# Designing a minibinder against a gamma-glutamyl-gamma-aminobutyrate hydrolase family protein from Actinomycetota

Target sequence: MDAFEITAVRAALDLDLPILAICRGHQVLNVALGGTLIQHLDTTDDHRDTMHTVQMVSGSLAALAMGTHEPFVHSFHHQAIEKLANDLAVVGTHHDGTIEAVQHVSKHWVIGVQWHPEDTAADDASQQGLFDALIQHVR

Starting binder: MSKKLIKALKRAAKKNKKKAKELGEDDDYSGFIVIIDKDGNIYIIRPDDADEELREEFLSELEKYR

Predicted starting complex, target first:
């Protein structure tokens, strides 16, 4: 895990800046706050170059930004969150139990997603919504 | 609006894949940390970013808000 990534996340959190942490960034967010990772998923085939739904918590920052609680996402990873940091809450899961989305429990707008919203956002308004919400929280 | 950010992230994703191949890491890890400062400047932090000038610039900009 790159020391600069950890330092950058911690600095941004101290300042309560908007953060959207994507895929590896979602994993870095968790580790920076004291969590751990699964180094290799047993269910990698369900998460590498595939589309699947994520079960989102209604009212979460991500669900509100995306306008849906069951987005269809492009997944491409073989690591995942193992132990969630205490300052993060799970707000989205794959049906196999994999943590797919988190948010910080006390910061104004800090979201991590395990999938790649940038891959489909051009043709998917829900994925575009994550980026629109991030930009709208610039204050 | 966010189209510019999405294009930047797609370019960064290509760099991540190229770097992973150079390191012999065939696993398809990629991803970013997107941070927006109080002036609206957007920072895309990616793994194995070797650009020390950007690292120093980012940390220096954040000092303004302490």
């Amino acid at each position: 895990m790159d020391a600069f990534e950890i330092t950058a996340v911690r600095a941004a959190l101290d300042l309560d800046l908007p953060i959207l942490a994507i895929c590896r960034g979602h994993q870095v967010l968790n580790v920076a706050l004291g969590g751990t990772l699964i180094q290799h998923l047993d269910t990698t085939d369900d998460h590498r170059d595939t589309m699947h739904t994520v079960q989102m918590v209604s009212g979460s920052l991500a669900a509100l930004a995306m306008g849906t609680h069951e987005p269809f996402v492009h997944s491409f990873h073989h690591q995942a969150i193992e132990k969630l940091a205490n300052d993060l809450a799970v707000v989205g899961t794959h049906h196999d139990g994999t943590i797919e989305a988190v948010q910080h429990v006390s910061k104004h707008w800090v979201i991590g997603v395990q999938w790649h919203p940038e891959d489909t956002a051009a043709d998917d308004a829900s994925q575009q919504g994550l980026f629109d919400a991030l930009i709208q929280h610039v204050r | 609006m966010s189209k510019k950010l999405i294009k930047a992230l797609k370019r960064a994703a290509k760099k991540n894949k190229k770097k992973a191949k150079e390191l012999g890491e065939d696993d398809d890890y990629s991803g970013f940390i997107v941070i927006i400062d109080k002036d609206g400047n957007i920072y895309i932090i990616r793994p194995d970013d070797a650009d020390e000038e950007l690292r120093e610039e980012f940390l220096s900009e954040l000092e303004k808000y302490r």

All structures and binding outcomes here are predicted by computation; none was measured.

## Candidate 1: S to A at position 30, F to D at 32, R to V at 55, L to H at 59

Binder strand residue F32 pairs backbones with target I22 and rests against it. Binder R55 forms a salt bridge with target D2, while binder S30 and L59 make marginal contact.

The candidate scores far below the start and has no reliable pose. Placing a charge beside nonpolar target I22 may contribute, though no edit is isolated.

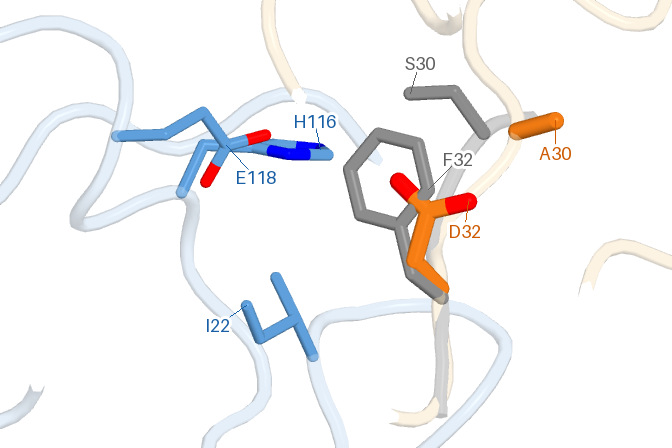
F to D at position 32 and S to A at 30 near target I22, H116 and E118, with old side chains gray, new ones orange and target residues blue. Throughout, dashed lines are the polar contacts of just the one model drawn; the text follows the consensus of the predictions, so the two can differ.

## Candidate 2: L to N at position 5, F to L at 32, V to A at 34

L5, in the binder's first helix, meets target F131 and I135. Binder F32 and V34 lie against target I22 and L134, respectively.

This combination underperforms the start in silico. Backbone pairing survives, but those side-chain contacts fade and binder S2 loses its hydrogen bonds. Reduced nonpolar burial is a plausible cost.

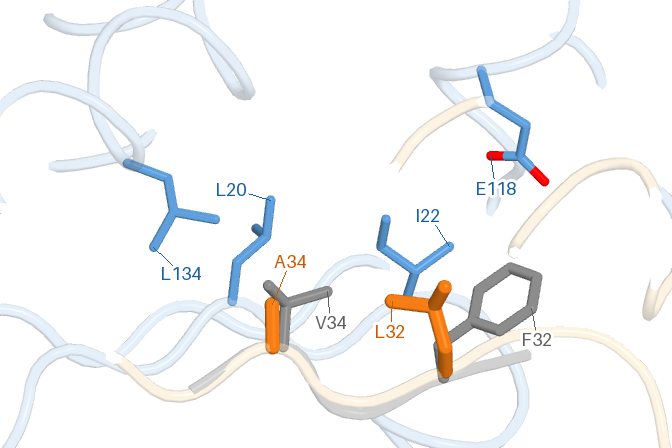
F to L at position 32 and V to A at 34 near target L20, I22 and L134.

## Candidate 3: D to Y at position 27, D to M at 28, I to Y at 35, L to Y at 62

Binder I35 fits among target A8, A12 and L17, and binder L62 meets target A11 and L15. The two loop aspartates only graze the target.

The change is computed to be strongly unfavorable, so the start stays. No dependable pose emerges; tyrosine may be too bulky at position 35.

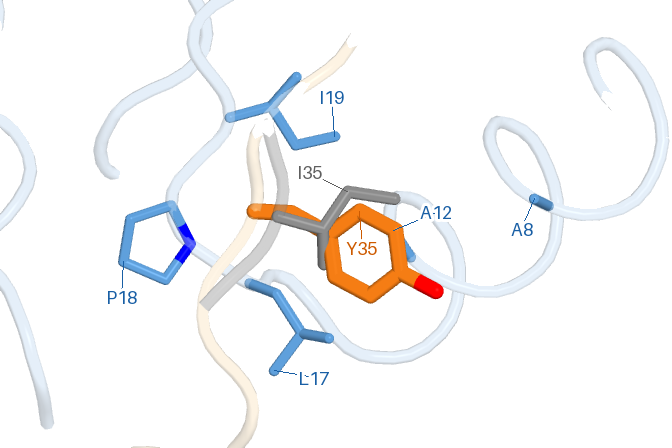
I to Y at position 35 among target A8, A12 and L17.

## Candidate 4: K to F at position 10, I to V at 45, R to L at 55

Binder K10 skims target E118 and D119, and I45, on the binder's second strand, covers target F4, E5 and A8. Binder R55 engages target D2 and F4.

The candidate scores below the start. Binder F10 gains packing and V45 keeps its partners, but L55 disengages and S2 loses its hydrogen bonds. The polar losses may outweigh the gain.

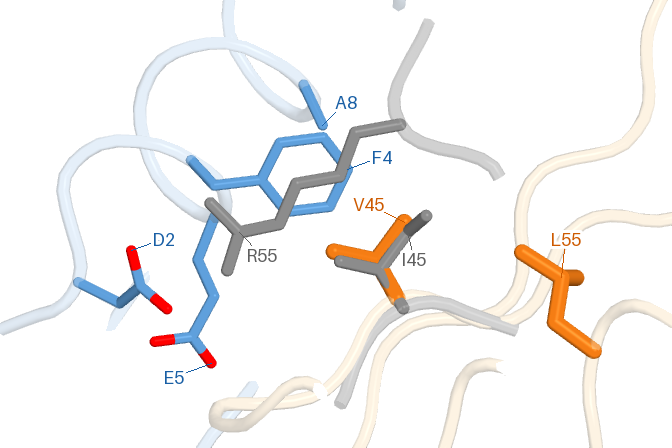
I to V at position 45 and R to L at 55 near target D2, F4, E5 and A8.

## Candidate 5: A to M at position 13, Y to D at 29, S to V at 30

Binder A13, in the first helix, has no stable partner. In the binder's loop, Y29 leans on target R24, which S30 brushes.

This candidate outperforms the start in silico and becomes the best design so far. Binder M13 reaches target H116, while binder D29 hydrogen-bonds to target Q27, F76, H78 and Q79, partly through backbone atoms. Binder V30 stays peripheral. A small hydrogen-bond acceptor probably suits this polar site, though methionine may share the credit.

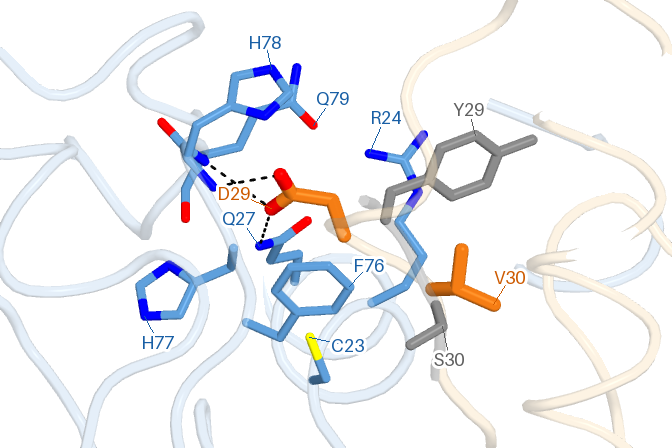
Y to D at position 29 and S to V at 30 near target R24, Q27, H78 and Q79.

## Candidate 6: K to R at position 10, K to P at 38, R to K at 55

Binder K10 now touches target E118, binder loop residue K38 meets target L17, and binder R55 pairs with target D2.

The candidate scores level with the best design so far and is not kept. Those contacts persist, and binder R10 adds a salt bridge to target D119, perhaps too exposed to matter.

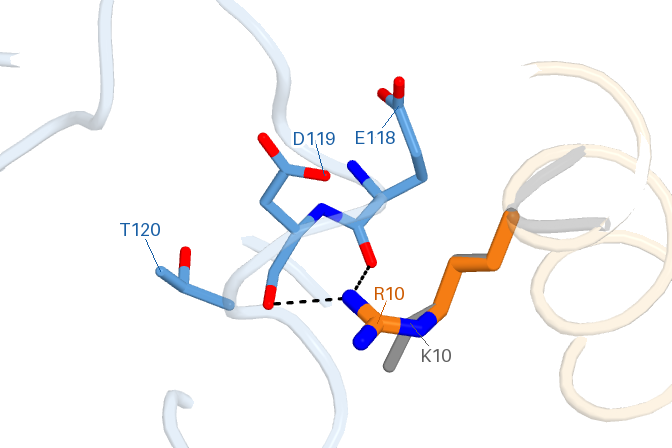
K to R at position 10 beside target E118, D119 and T120.

## Candidate 7: S to Y at position 2, D to N at 26, F to H at 32, D to V at 37

Binder S2 hydrogen-bonds to target Q128 and D132. Binder D26, F32 and D37 respectively touch target H78, I22 and, faintly, L17.

In silico, this set greatly underperforms the best design so far. With no trustworthy pose, crowding at position 2 and polarity at 32 are only possible explanations.

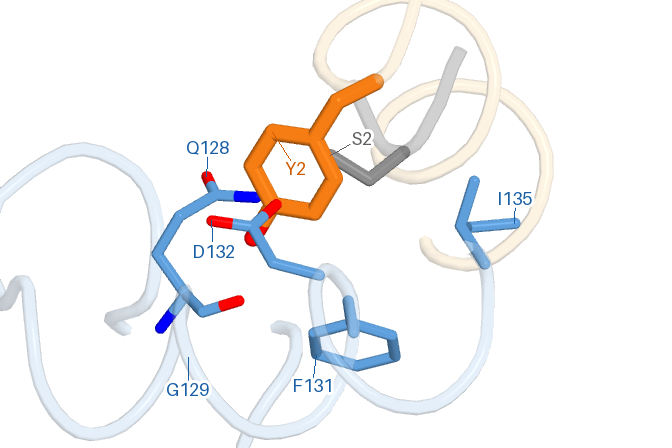
S to Y at position 2, overlaid on the earlier pose, near target Q128, F131 and D132.

## Candidate 8: D to E at position 49, F to N at 58, L to Y at 59, L to P at 62

Binder loop residue D49 has no lasting contact. F58, L59 and L62, in the binder's second helix, together cover target F4, A8 and L15.

The change is computed to be about neutral and is not retained. All three helix positions lose contact, so the contacts do not explain the tie.

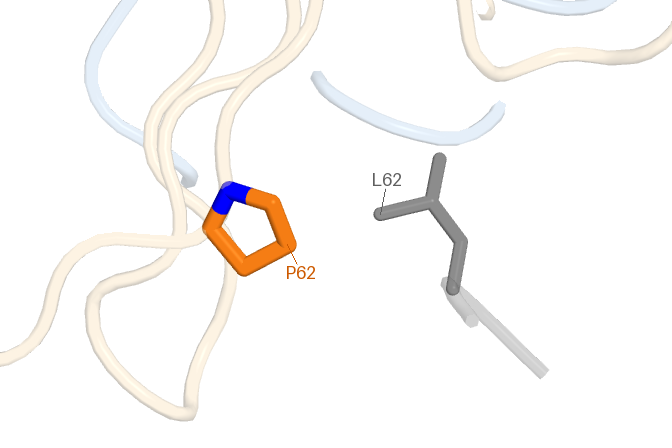
L to P at position 62, with the old binder overlaid on the new pose and no target residue close enough to draw.

## Candidate 9: L to V at position 5, D to Y at 27, V to E at 30

Binder L5 touches target F131, binder D27 forms a salt bridge with target R48, and binder V30 grazes target R24.

The result scores below the best design so far. Binder Y27 and E30 make backbone hydrogen bonds, but V5 disengages, and positions 27 and 28 both lose their bridges to target R48. That lost charge pairing may be the cost.

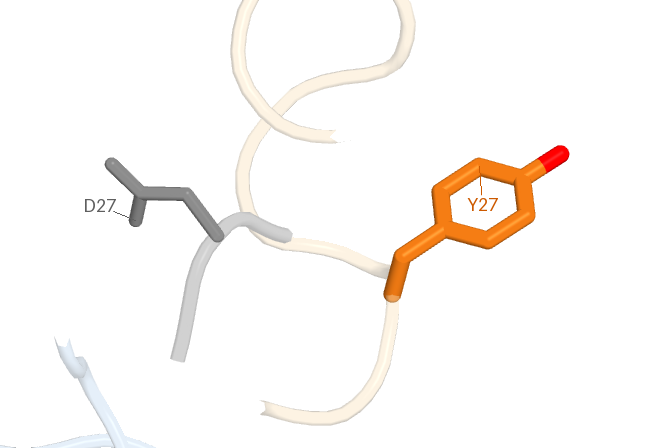
D to Y at position 27, with the old binder overlaid on the new pose and no target residue within drawing range.

## Candidate 10: K to F at position 17, I to L at 36, D to H at 48

Binder K17 rests on target F76, and binder I36 nestles among target P18, L134, H137 and V138. Binder D48 has no regular partner.

These edits are computed to be unfavorable and are dropped. Binder F17 keeps its partner and H48 gains a backbone hydrogen bond, but binder L36 leaves target L134 and binder D27 loses its salt bridge. Either loss could contribute.

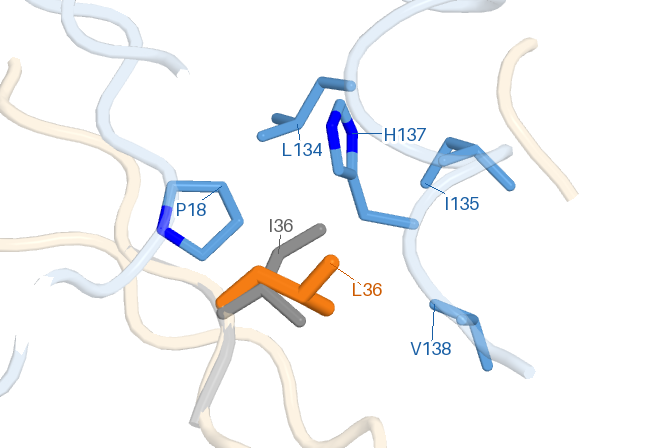
I to L at position 36 among target P18, L134, H137 and V138.

## Candidate 11: I to V at position 6, D to P at 27, F to L at 32, R to K at 55

Binder I6 contacts target E118, A121 and F131, and binder F32 pairs with target I22. Binder D27 and R55 bridge to target R48 and D2, respectively.

Scoring on a par with the best design so far, the candidate is set aside. Binder V6 and L32 preserve their contacts, while both salt bridges vanish, suggesting that neither is essential.

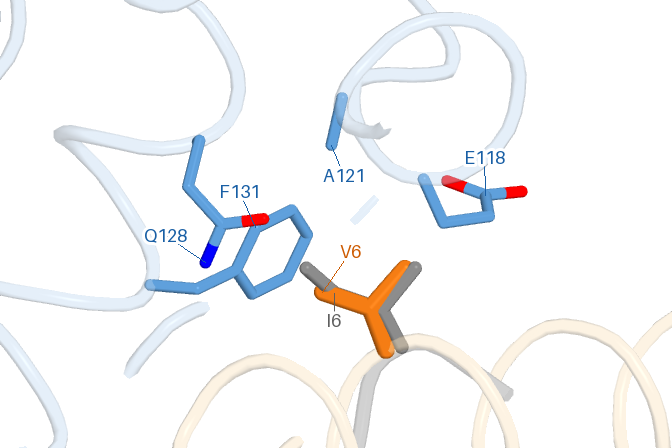
I to V at position 6 near target E118, A121 and F131.

## Candidate 12: I to V at position 6, L to V at 9, F to L at 32, I to T at 33

Binder I6 and L9 share target E118 and F131. Binder F32 pairs with target I22, and binder I33 faces target V9, G25 and V28.

The combination is computed to be favorable and becomes the best design so far. Binder T33 shifts to target A21, the other edited positions keep their partners, and binder M13 gains target I22. Smaller side chains may allow a closer fit.

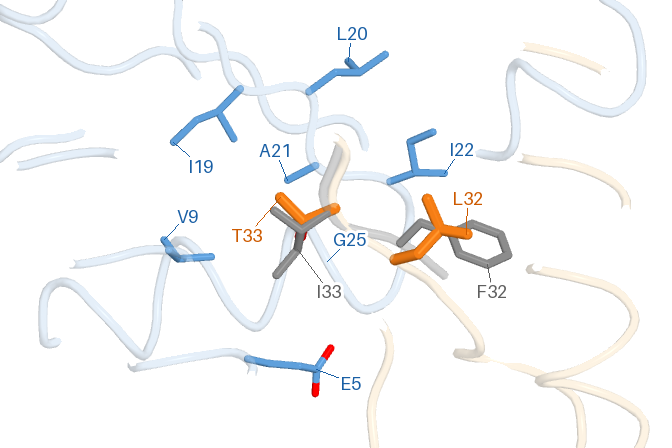
I to T at position 33 and F to L at 32 near target V9, A21, I22 and G25.

## Candidate 13: L to A at position 5, V to I at 6, I to V at 36, L to E at 62

Binder L5, V6 and I36 line the target's nonpolar patch around F131 and I135. Binder L62 meets target A11 and L15.

Performance in silico is essentially unchanged, and the edits are not kept. Binder A5 and E62 lose most or all contact, while V36 retains backbone pairing. The two leucines appear dispensable here.

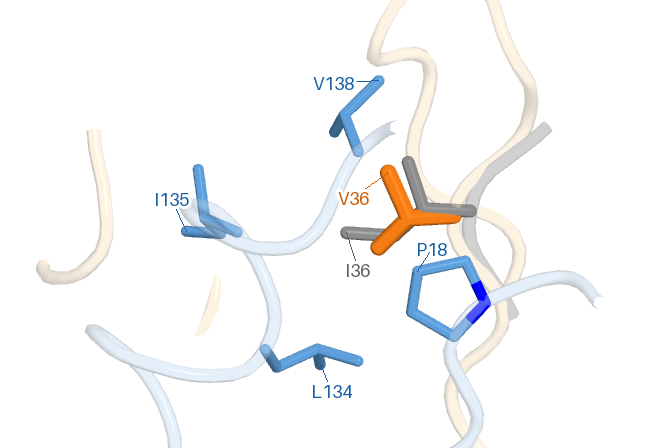
I to V at position 36 among target P18, L134, I135 and V138.

## Candidate 14: L to Q at position 5, D to E at 28, I to L at 36

Binder L5 and I36 share target I135, while binder D28 bonds to target R48 and H78.

This candidate scores alongside the best design so far, which stays. Binder Q5 disengages, L36 holds its contacts, and E28 switches its salt bridge to target R24. New contacts from binder M1 may offset the losses.

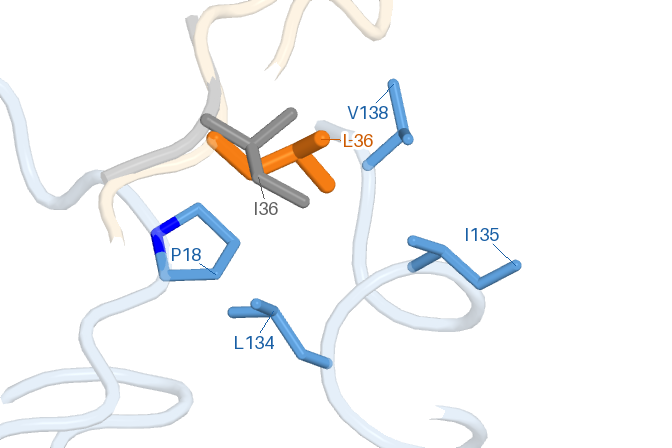
I to L at position 36 beside target P18, L134, I135 and V138.

## Candidate 15: I to T at position 45, R to P at 46, Y to Q at 65

Binder I45 covers target F4, E5 and A8, with binder R46 at the fringe. Binder Y65 touches target L15.

The computed effect is roughly neutral, and nothing carries forward. Binder T45 loosens, but P46 reaches target E5, and binder P47 and L59 gain target F4, possibly compensating.

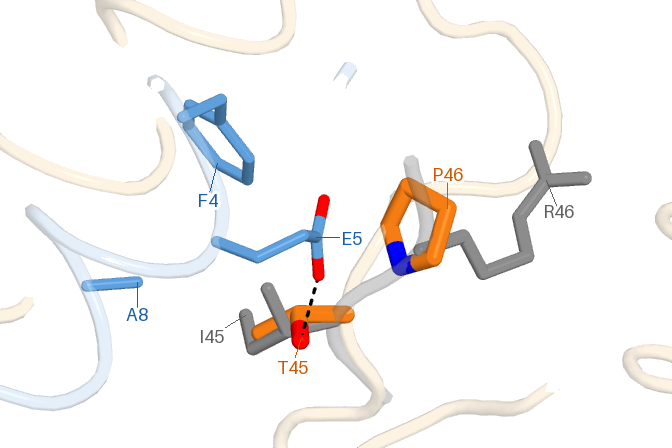
I to T at position 45 and R to P at 46 near target F4, E5 and A8.

## Candidate 16: K to Q at position 10, L to E at 32, I to V at 35, R to E at 55

Binder K10 and R55 touch target E118 and F4, respectively. Binder L32 pairs with target I22, and binder I35 meets target A12 and L17.

The candidate underperforms the best design so far in silico. Those contacts survive, but binder E32 sits close to target E118. Repulsion is a likely contributor, consistent with the earlier aspartate result at this position.

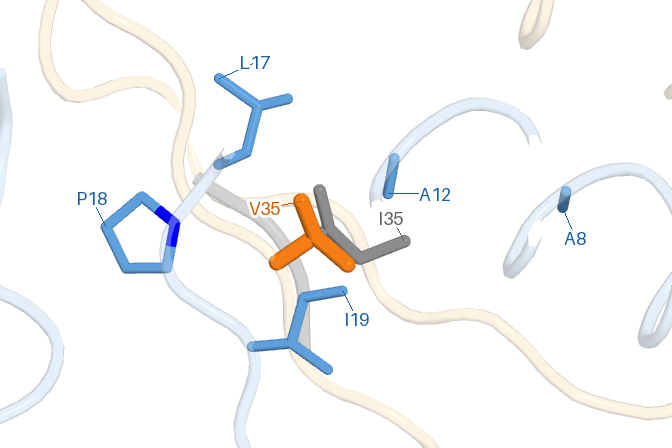
I to V at position 35 among target A8, A12 and L17.

## Candidate 17: K to R at position 17, R to K at 55, L to F at 59, Y to F at 65

Binder K17, R55, L59 and Y65 touch target F76, F4, T7 and L15, respectively.

This set scores above the best design so far and is kept. Binder F59 spreads across target F4, T7, A8 and A11, while binder K55 and F65 keep their partners and R17 loosens. The broad ring probably helps by covering the target helix's small side chains, although its effect is not isolated.

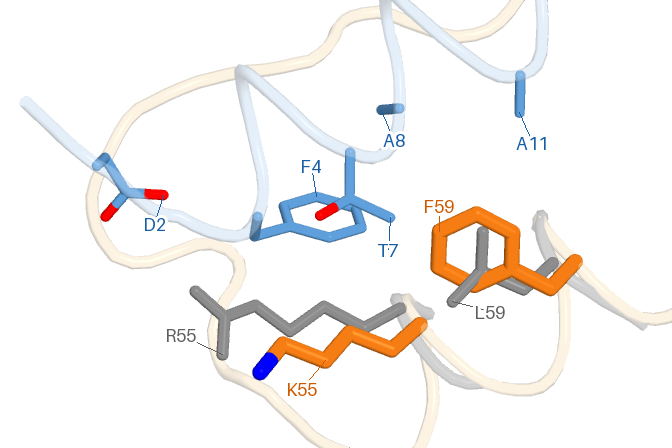
L to F at position 59 and R to K at 55 near target F4, T7, A8 and A11.

## The resulting design

The overall best combines candidates 5, 12 and 17. It scores far above the start, with a confidently predicted interface.

Final binder: MSKKLVKAVKRAMKKNRKKAKELGEDDDDVGLTVIIDKDGNIYIIRPDDADEELKEEFFSELEKFR

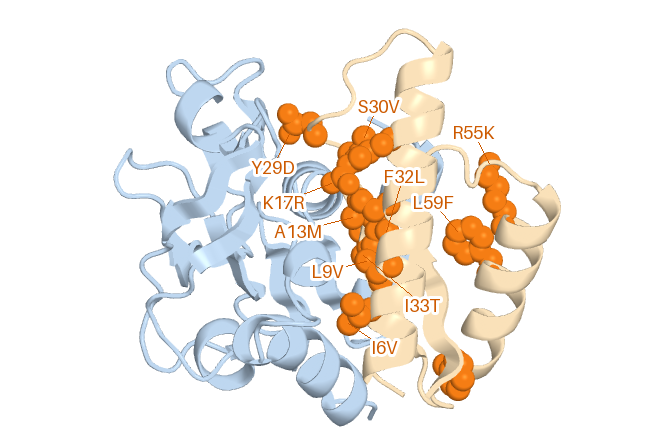
The final complex, with the target pale blue, the binder pale orange and side chains that differ from the start as orange spheres.

## What this target wants from a binder

The predictions favor a binder strand whose positions 32, 34 and 36 pair backbones with target I22, L20 and P18. Nonpolar side chains suit those positions, with threonine at 33 and isoleucine at 35 between them. They also favor an acidic loop, with binder D28 at target R48 and binder D29 hydrogen-bonding around target H78.

On the binder's first helix, the preferred design has serine at 2 for target Q128 and D132, valines at 6 and 9 for target F131, and methionine at 13 for target I22 and H116. On the second, it has a basic residue at 55 and phenylalanine at 59, both against target F4.

Because edits came in groups, the cautions are inferences. The predictions argue against acidic or polar residues at binder position 32, bulky rings at 2 or 35, alanine at 34, and losing both salt bridges to target R48.